Substitutions in an antibody Fv against a hotdog fold thioesterase

The target is a hotdog fold thioesterase from Natrialbaceae: MTDDVDAAREHIRADPFCGTLGIDFATIEPGYAETTLTVTEDVVNFNGKLHGAVIFALADAAAAAATQADGQTVVGIETNTSFLSAAEPGDTLIATARIIHESSQLNGTRVVVEKEDGTQIAMFRVRGYRIE

The starting Fv, numbered sequentially along each chain, is: VH: QVQLVESGGVVVQPGGSLRLSCAASGFTFSDYFMHWVRQAPGKGLEWVSLISGSEGTTHYSDSVKGRFTISRDNSKNSLYLQMNSLRTEDTALYYCAKGREPRSSFFVIEAWGQGTLVTVSS VL: QSVLTQPPSASGTPGQRVTISCSGSSADFGDEDVNWYQHLPGTAPKLLIYSNDERASGVPDRFSGSKSGTSASLAISGLQSEDEADYYCAAVGFTGTVVFGGGTKLTVL

Predicted structure:
């Protein structure tokens, strides 16, 4: 329902942790979401590269948005992350999430994190459990 | 029943601009991703662009990125393609196309219009 | 994103089974879903197969799709004269891009 989806989008965009990290929800649709981050000096690790935890947060936020855009509450129960390339201050990253499998209680969501130029930064997978 | 009717195709000069329109009916327009696909004379189908249902997120093929802008007006059930800096290789029949349901296969192009012909020539 | 290669033509007689191949050029092909479209010139294209092997609504079950490794196939059993058309495979990239193959002209003899 359009009103339920609009309410879910507002709820998801109000995520305080994403706000703290500078993560934006560019697209929120049932089963599909995009999040973005422009890397600042505040989110780098001790080697001056984008912190792996922030890459995880960017991808996790996209997956959560994709699975909850229609008002369902879904919790992540298992994740896997492959870090492929580093990112640096000034880079803009886009995480694209799609549900790839769904049953009555479980879903599998895949996320690809890329720079604007298409350089792959990370691949992320999450199993979600739907809460009544 | 799903209907998609394109309009606006005309003859234009290289470097010119043109706006295509597509009138949609028979489905809840805002629920679906929409696409433009083109076919140059004697050639196959080429995907041009997509736009998400209600959030306006866009993607473009490399051949048109920076020159074309896809947009929609959900209150009018209309899809648009603004084409700038036109080149002779943009000559094609341009199809408006509807994606499948968002939750399942929304990048799958499901229904097509009849197309509108754009000719870019001196 | 893969470049998709199809044979430019195929032919068969009524009642035969014909197969149209679609080859992906990159390692990404394994992660891309393949769709198939029927296009009669002068009409709108029609979706036949999506997600590699799922028939679209109203498509007869004599049309089938499959995908393995770097190749996908559309099979038409019980070939009929109205099956004469252009056939396109398309790959759907994970991030929302779509690429079409060059098309195959099927002639029913």
């Amino acid at each position: 329902m359009t009103d339920d989806v609009d309410a879910a989008r507002e709820h998801i965009r109000a995520d305080p942790f994403c706000g703290t990290l500078g993560i934006d929800f560019a697209t929120i649709e049932p089963g599909y979401a995009e999040t973005t981050l422009t890397v600042t000096e505040d989110v780098v690790n001790f080697n001056g590269k984008l912190h792996g935890a922030v890459i995880f947060a960017l991808a996790d936020a996209a997956a959560a948005a994709a699975t909850q855009a229609d008002g369902q509450t879904v919790v992540g129960i298992e994740t896997n992350t492959s870090f492929l390339s580093a990112a640096e201050p000034g880079d803009t990253l886009i995480a694209t999430a799609r549900i790839i499998h769904e049953s009555s209680q479980l879903n599998g969501t895949r996320v690809v994190v890329e720079k604007e130029d298409g350089t792959q930064i990370a691949m992320f997978r999450v199993r979600g459990y739907r809460i009544e | 029943q799903v209907q998609l009717v394109e309009s606006g195709g005309v003859v234009v000069q290289p470097g010119g601009s043109l706006r295509l329109s597509c009138a949609a009916s028979g489905f809840t327009f805002s629920d679906y991703f929409m696409h433009w696909v083109r076919q140059a004379p004697g050639k196959g189908l080429e995907w041009v662009s997509l736009i998400s249902g209600s959030e306006g997120t866009t993607h473009y093929s490399d051949s048109v990125k920076g020159r074309f802008t896809i947009s929609r007006d959900n209150s009018k059930n209309s899809l648009y393609l603004q084409m700038n800096s036109l080149r002779t290789e943009d000559t094609a029949l341009y199809y408006c196309a509807k994606g499948r349901e968002p939750r399942s296969s929304f990048f799958v192009i499901e229904a097509w219009g009849q197309g509108t012909l754009v000719t870019v020539s001196s | 994103q893969s470049v998709l290669t199809q044979p430019p033509s195929a032919s068969g007689t009524p009642g035969q089974r014909v197969t149209i191949s679609c080859s992906g050029s990159s390692a990404d092909f394994g992660d891309e879903d393949v769709n198939w479209y029927q296009h009669l010139p002068g009409t709108a294209p029609k979706l036949l197969i999506y997600s590699n092997d799922e028939r679209a609504s109203g498509v007869p079950d004599r049309f089938s799709g499959s995908k393995s490794g770097t190749s996908a196939s559309l099979a038409i059993s019980g070939l009929q004269s109205e099956d004469e058309a252009d056939y396109y495979c398309a790959a759907v990239g994970f991030t929302g891009t779509v690429v079409f193959g060059g098309g195959t002209k099927l002639t029913v003899l």

Every structure and outcome here comes from a computer prediction, and none is measured in a lab.

Mutant 1. What does VH F107->T do in CDR-H3? Result: It underperforms the starting Fv in silico, so the start remains the working design. VH F107 lies against target Y32 and R98, and with threonine there the antibody cannot be placed reliably. A short, branched side chain probably cannot reach the surface that the ring covers.

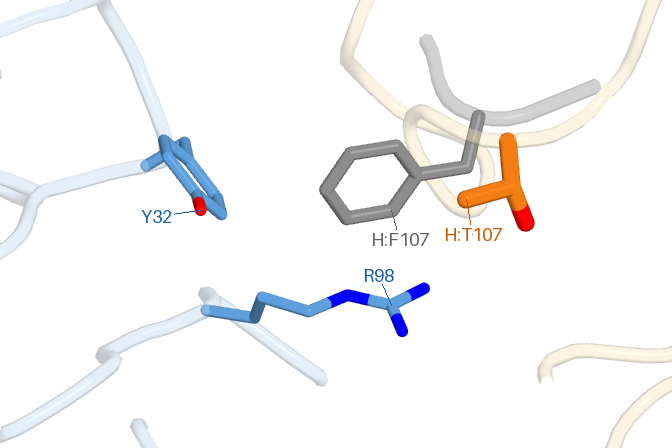
VH F107->T overlaid on the working design's pose, with the old side chain in gray, the new one in orange, and target Y32 and R98 in blue. Dashes in these pictures mark polar contacts in a single prediction; the description keeps to bonds found in a majority of the models.

Mutant 2. What about VH F33->A in CDR-H1? Result: The substitution is predicted to destabilize the complex greatly. VH F33 rests on target E29 and Y32, whereas the alanine mutant has no dependable binding mode. Cutting the ring back to a methyl group likely leaves a gap in the interface.

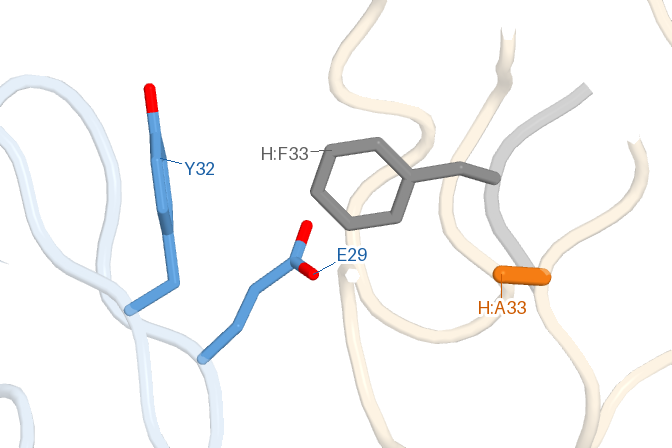
VH F33->A beside target E29 and Y32.

Mutant 3. How do VH E55->Q, VH F107->Q and VL G96->N fare together? Result: The mutant outperforms the start by a wide margin in silico and becomes the working design. In CDR-H2, VH Q55 gives up the glutamate's salt bridges to target R9 and R13 and lies along R9, T27 and E29. VH Q107 trades ring packing for a hydrogen bond to the backbone of target I99, suggesting that a polar side chain can serve here if it is long enough. In CDR-L3, VL N96 hydrogen bonds to target R98, where glycine has no steady contact. The antibody also shifts, gaining hydrogen bonds from VH S52 to target E29 and VH D31 to target T2, while losing one from VH H59 to target E34. No single substitution can take the credit.

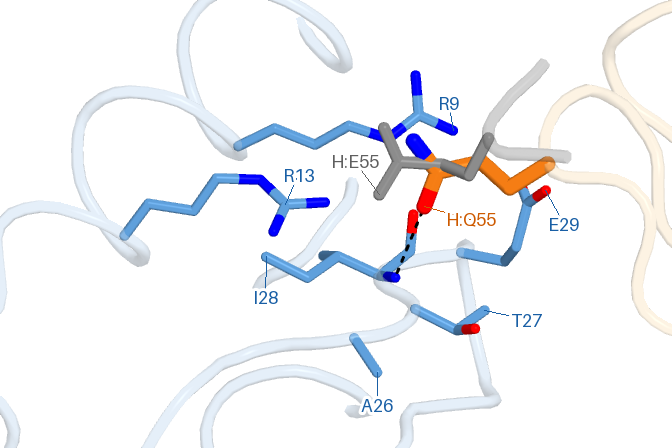
VH E55->Q with target R9, R13 and the stretch from A26 to E29.

Mutant 4. What happens with VH F33->H and VL F94->Q? Result: The pair strongly underperforms in silico. VH H33 loses the phenylalanine's contact with target Y32 and only grazes P30. In CDR-L3, VL F94 sits against target V112, Q120 and M123, but glutamine merely brushes target R98 and R110. The antibody moves, and its CDR-H2 hydrogen bonds rearrange. Polar side chains may be poor replacements for one or both hydrophobic rings.

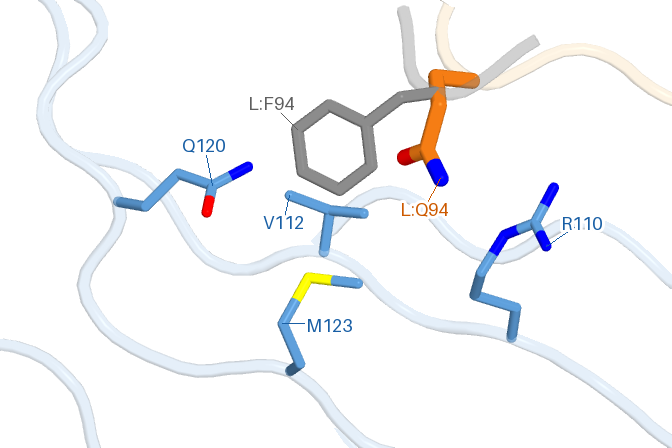
VL F94->Q among target R110, V112, Q120 and M123.

Mutant 5. What comes of combining VH F33->V, VH T57->K and VH R103->N? Result: A large destabilization of the complex is predicted. In the working design, VH F33 and VH T57 both touch target Y32, and VH R103 in CDR-H3 forms salt bridges with target D70 and E102. The mutant's placement is too uncertain to assign new contacts. Asparagine lacks the charge and reach to pair with those acids, though the other substitutions may contribute as well.

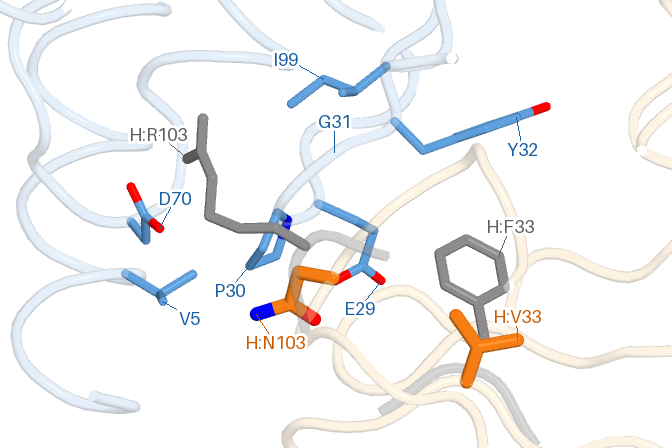
VH R103->N and VH F33->V overlaid on the working design's pose, near target E29, P30, Y32 and D70.

Mutant 6. How does the complex respond to VH S52->Y in CDR-H2? Result: The mutant underperforms severely in silico. VH S52 tucks against target E29 and hydrogen bonds to it, while tyrosine yields no trustworthy arrangement. Both carry a hydroxyl, so the likely problem is the bulky ring, which holds that group much farther out.

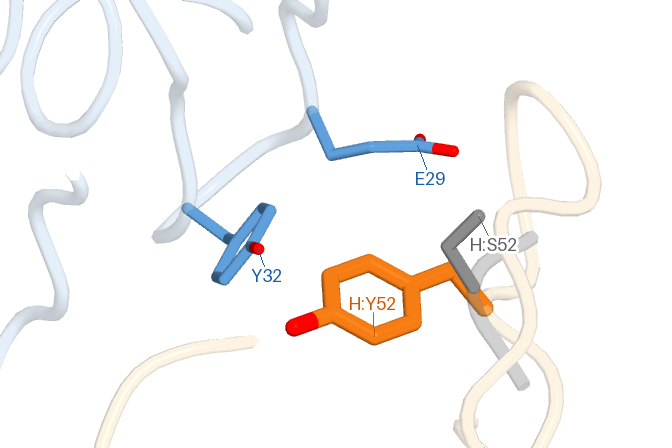
VH S52->Y next to target E29 and Y32.

Mutant 7. What is the effect of VH T57->A in the same loop? Result: It is predicted to stabilize the complex and joins the working design. Threonine hydrogen bonds to target T27 and touches Y32, whereas alanine simply nestles against both. Elsewhere, VH G53 gains a backbone hydrogen bond to target E29 and VH R103 meets target P30, although VL D33 slips away from target H101. The smaller side chain may let the loop settle more snugly on the target strand, outweighing the lost hydrogen bond.

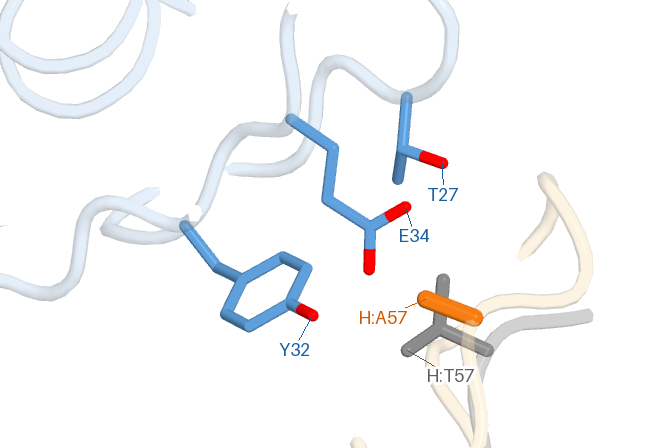
VH T57->A with target T27, Y32 and E34.

Mutant 8. Where do VH S52->K and VH F106->E lead? Result: They are predicted to destabilize the complex sharply. The serine bonds to target E29, and VH F106 in CDR-H3 leans on target Y32 and R98. The new charges might seem to complement target E29 and R98, yet no reliable complex emerges. Crowding by lysine, loss of the ring, or both could be responsible.

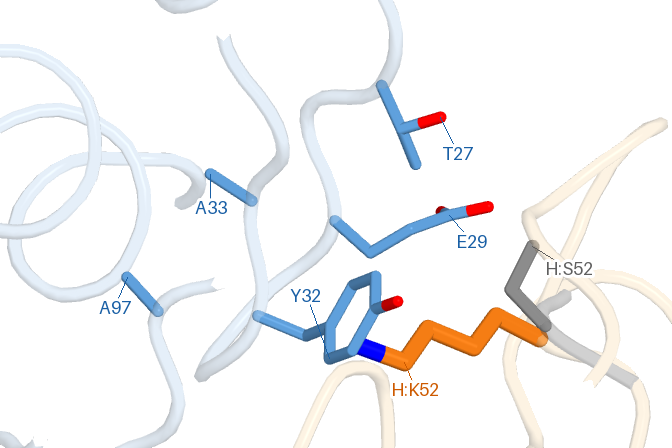
VH S52->K overlaid on the working design's pose, near target T27, E29 and Y32.

Mutant 9. What if VH S54->Y, VH Q107->W and VL V92->D come together? Result: In silico, the trio underperforms heavily. VH Y54 keeps a backbone hydrogen bond to target E29 but replaces the serine's side-chain bonds to target R9 and E29 with packing. VH W107 covers target Y32 and R98 at the expense of the bond to I99. VL V92 in CDR-L3 presses on target R98, which aspartate hardly reaches. New contacts form elsewhere, but they apparently do not offset these losses and a looser fit along CDR-H2.

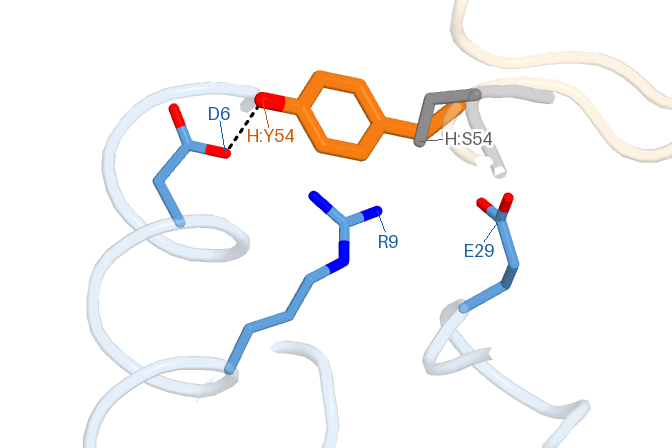
VH S54->Y beside target D6, R9 and E29.

Mutant 10. How does VH S54->F do alongside VH P102->A? Result: The prediction is a strongly destabilized complex. Phenylalanine cannot make the serine's side-chain hydrogen bonds to target R9 and E29. VH P102 only skims target M1 and P30, but it may help shape CDR-H3. The mutant has no well-defined position on the target, and the two effects cannot be separated.

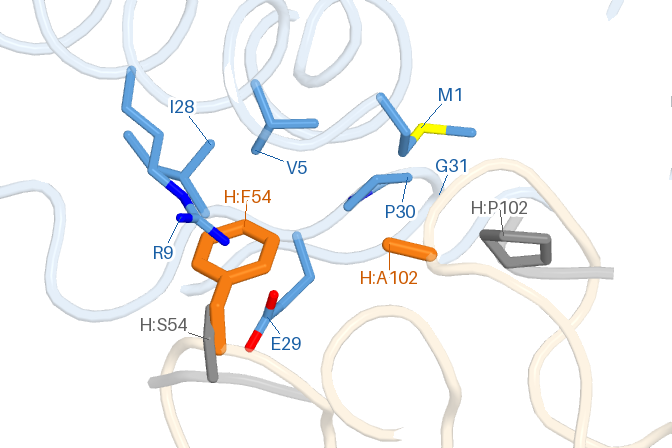
VH S54->F and VH P102->A overlaid on the working design's pose, near target M1, R9, E29 and P30.

Mutant 11. What follows from VH Q55->E with VL D33->Y? Result: This mutant outperforms the working design in silico, and both substitutions carry forward. VH E55 restores the salt bridges to R9 and R13 on a target helix and keeps the hydrogen bonds to target I28 and E29. In CDR-L1, VL Y33 lies against target I100 and H101, which aspartate scarcely contacts. Charge pairing and added packing could each help, even though VH S54 loses its side-chain hydrogen bonds.

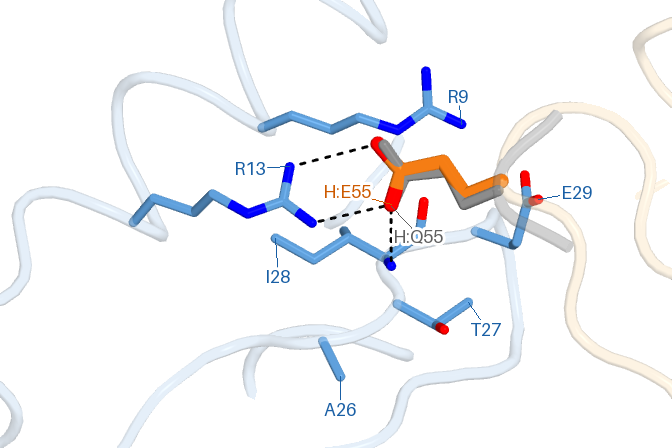
VH Q55->E with target R9, R13, T27, I28 and E29.

Mutant 12. What do VH S30->H and VH R103->L bring? Result: They underperform by a large margin in silico. VH S30 in CDR-H1 makes only glancing contact with target T2, while VH R103 pairs with target D70 and E102 and bonds to the backbone of target T67. The mutant cannot be positioned with confidence. Leucine can make none of those polar interactions, which is a plausible cause, though the histidine may also matter.

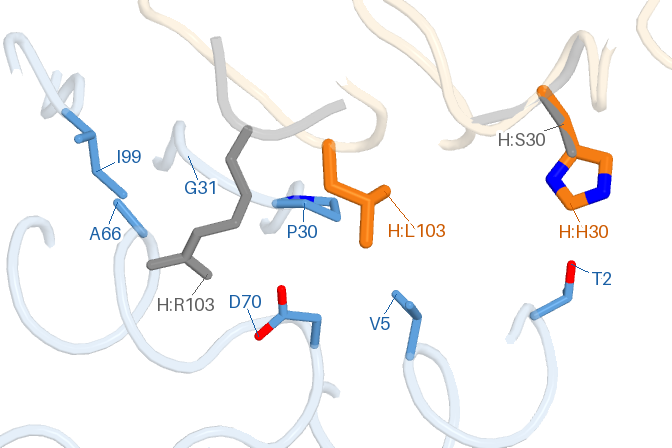
VH R103->L and VH S30->H overlaid on the working design's pose, near target T2, P30 and D70.

Mutant 13. What does VL Y33->Q do? Result: It performs about the same in silico, and the working design keeps tyrosine. Glutamine still touches target H101 but no longer I100, and VH R103 picks up a hydrogen bond to target Q72. An aromatic ring therefore seems optional at this position.

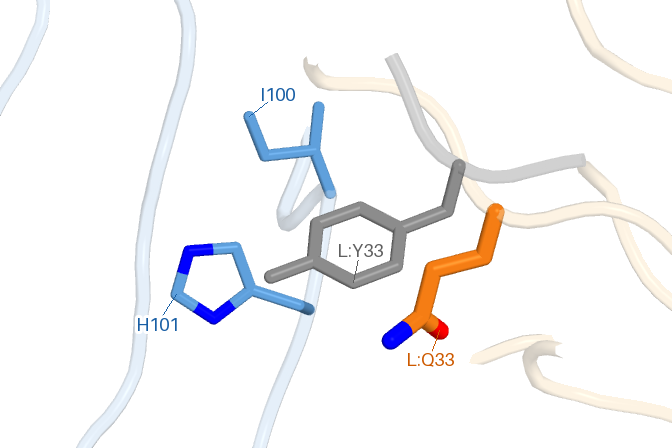
VL Y33->Q beside target I100 and H101.

Mutant 14. How do the neighbors VH S54->H and VH E55->D fare? Result: They are predicted to destabilize the complex substantially. VH S54 makes a backbone hydrogen bond to target E29, and VH E55 spans target R9, R13 and the I28 backbone. No credible contacts can be read for the mutant. Aspartate keeps the charge but may be a carbon too short, and histidine may crowd the loop.

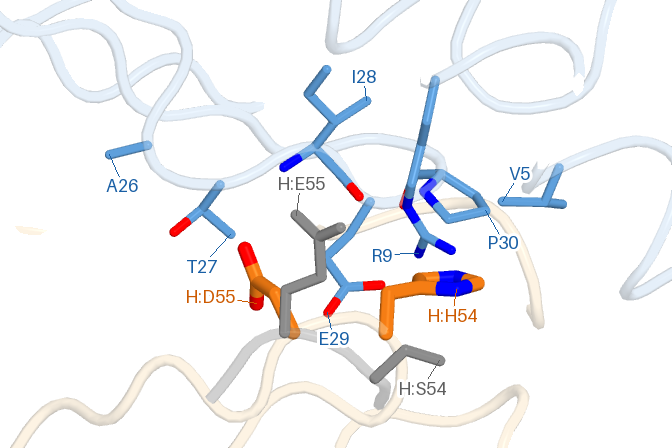
VH E55->D and VH S54->H overlaid on the working design's pose, near target R9, T27, I28 and E29.

Mutant 15. What about VH S54->D, VH R103->T and VL F94->Y? Result: The combination greatly underperforms in silico. Its binding geometry is unresolved, so only the old contacts offer clues. VH D54 would put an acid beside target E29, VH T103 cannot form salt bridges with target D70 and E102, and VL Y94 adds a hydroxyl where phenylalanine meets target Q120 and M123. Any of these could be costly.

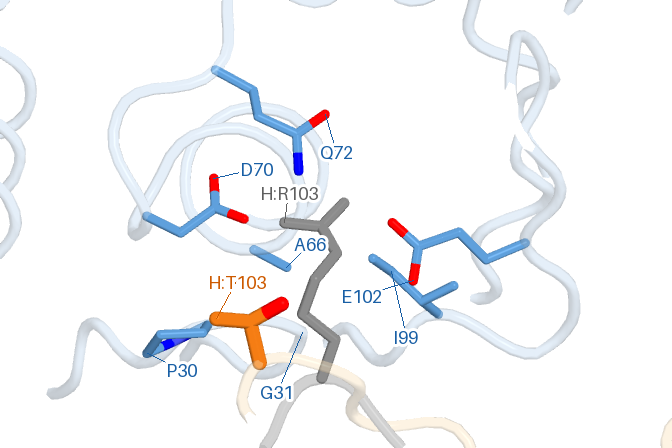
VH R103->T among target P30, D70, Q72 and E102.

Mutant 16. What happens with VH E55->D, VH Q107->T and VL V92->T? Result: Together they are expected to destabilize the complex severely. The first two shorten side chains that reach target R9, R13 and the I99 backbone, and the third makes a contact with target R98 more polar. No convincing pose results. Lost reach would fit mutants 1 and 14, but it is not isolated here.

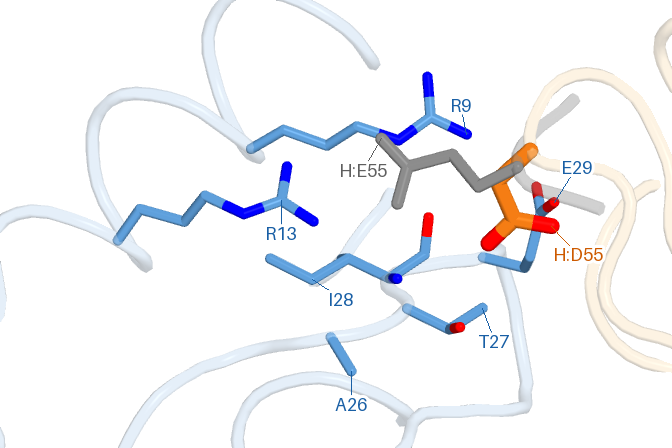
VH E55->D overlaid on the working design's pose, near target R9, R13, I28 and E29.

Mutant 17. What is the effect of VH F106->R? Result: It underperforms sharply in silico. Phenylalanine rests on target Y32 and R98, while the arginine mutant finds no reliable placement. The substitution removes an aromatic surface and probably brings a positive charge too close to target R98.

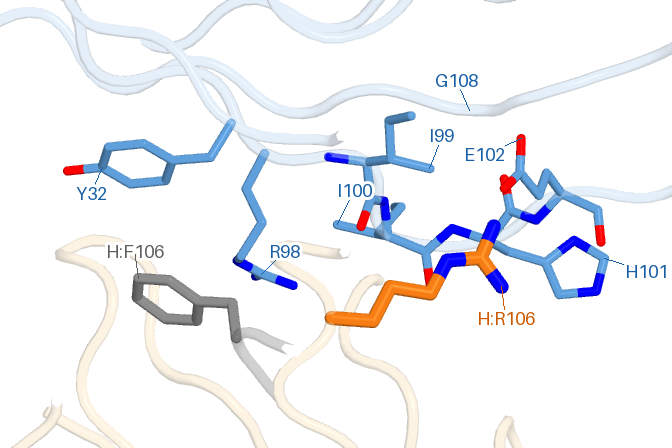
VH F106->R overlaid on the working design's pose, near target Y32 and the strand from R98 to E102.

The best design is mutant 11, which far outperforms the start in silico and has a confidently predicted interface. It differs from the start by VH T57->A, VH F107->Q, VL D33->Y and VL G96->N.

Its sequence is: VH: QVQLVESGGVVVQPGGSLRLSCAASGFTFSDYFMHWVRQAPGKGLEWVSLISGSEGATHYSDSVKGRFTISRDNSKNSLYLQMNSLRTEDTALYYCAKGREPRSSFQVIEAWGQGTLVTVSS VL: QSVLTQPPSASGTPGQRVTISCSGSSADFGDEYVNWYQHLPGTAPKLLIYSNDERASGVPDRFSGSKSGTSASLAISGLQSEDEADYYCAAVGFTNTVVFGGGTKLTVL

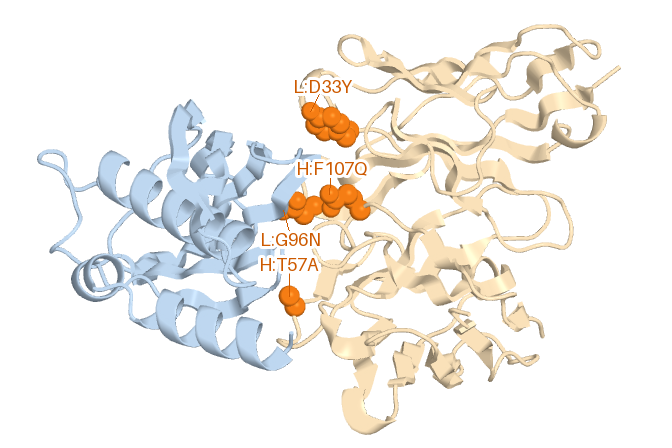
The whole final complex, with the target in pale blue, the Fv in pale orange and the side chains that differ from the start as orange spheres.

The predictions favor a compact CDR-H2 against the target strand from T27 to E29, with VH S52, VH A57 and probably VH S54 kept small. They also support VH E55 reaching target R9 and R13, although glutamine is tolerated there. In CDR-H3, they favor the long, positive VH R103 at target D70 and E102, and VH Q107 at the backbone of target I99.

Hydrophobic rings supply much of the remaining interface: VH F33 and VH F106 on target Y32, and VL F94 on target Q120 and M123. VL V92 touches target R98, the acidic VL D31 pairs with target R125, and VL E32 pairs with target R98 and R110. Either tyrosine or glutamine suits VL position 33.

The clearest predicted things to avoid are alanine at VH 33, bulk at VH 52, arginine at VH 106 and threonine at VH 107. Larger or acidic side chains at VH 54, aspartate at VH 55, neutral ones at VH 103 and more polar ones at VL 92 or VL 94 also look unfavorable, though that evidence comes only from mutants with several substitutions.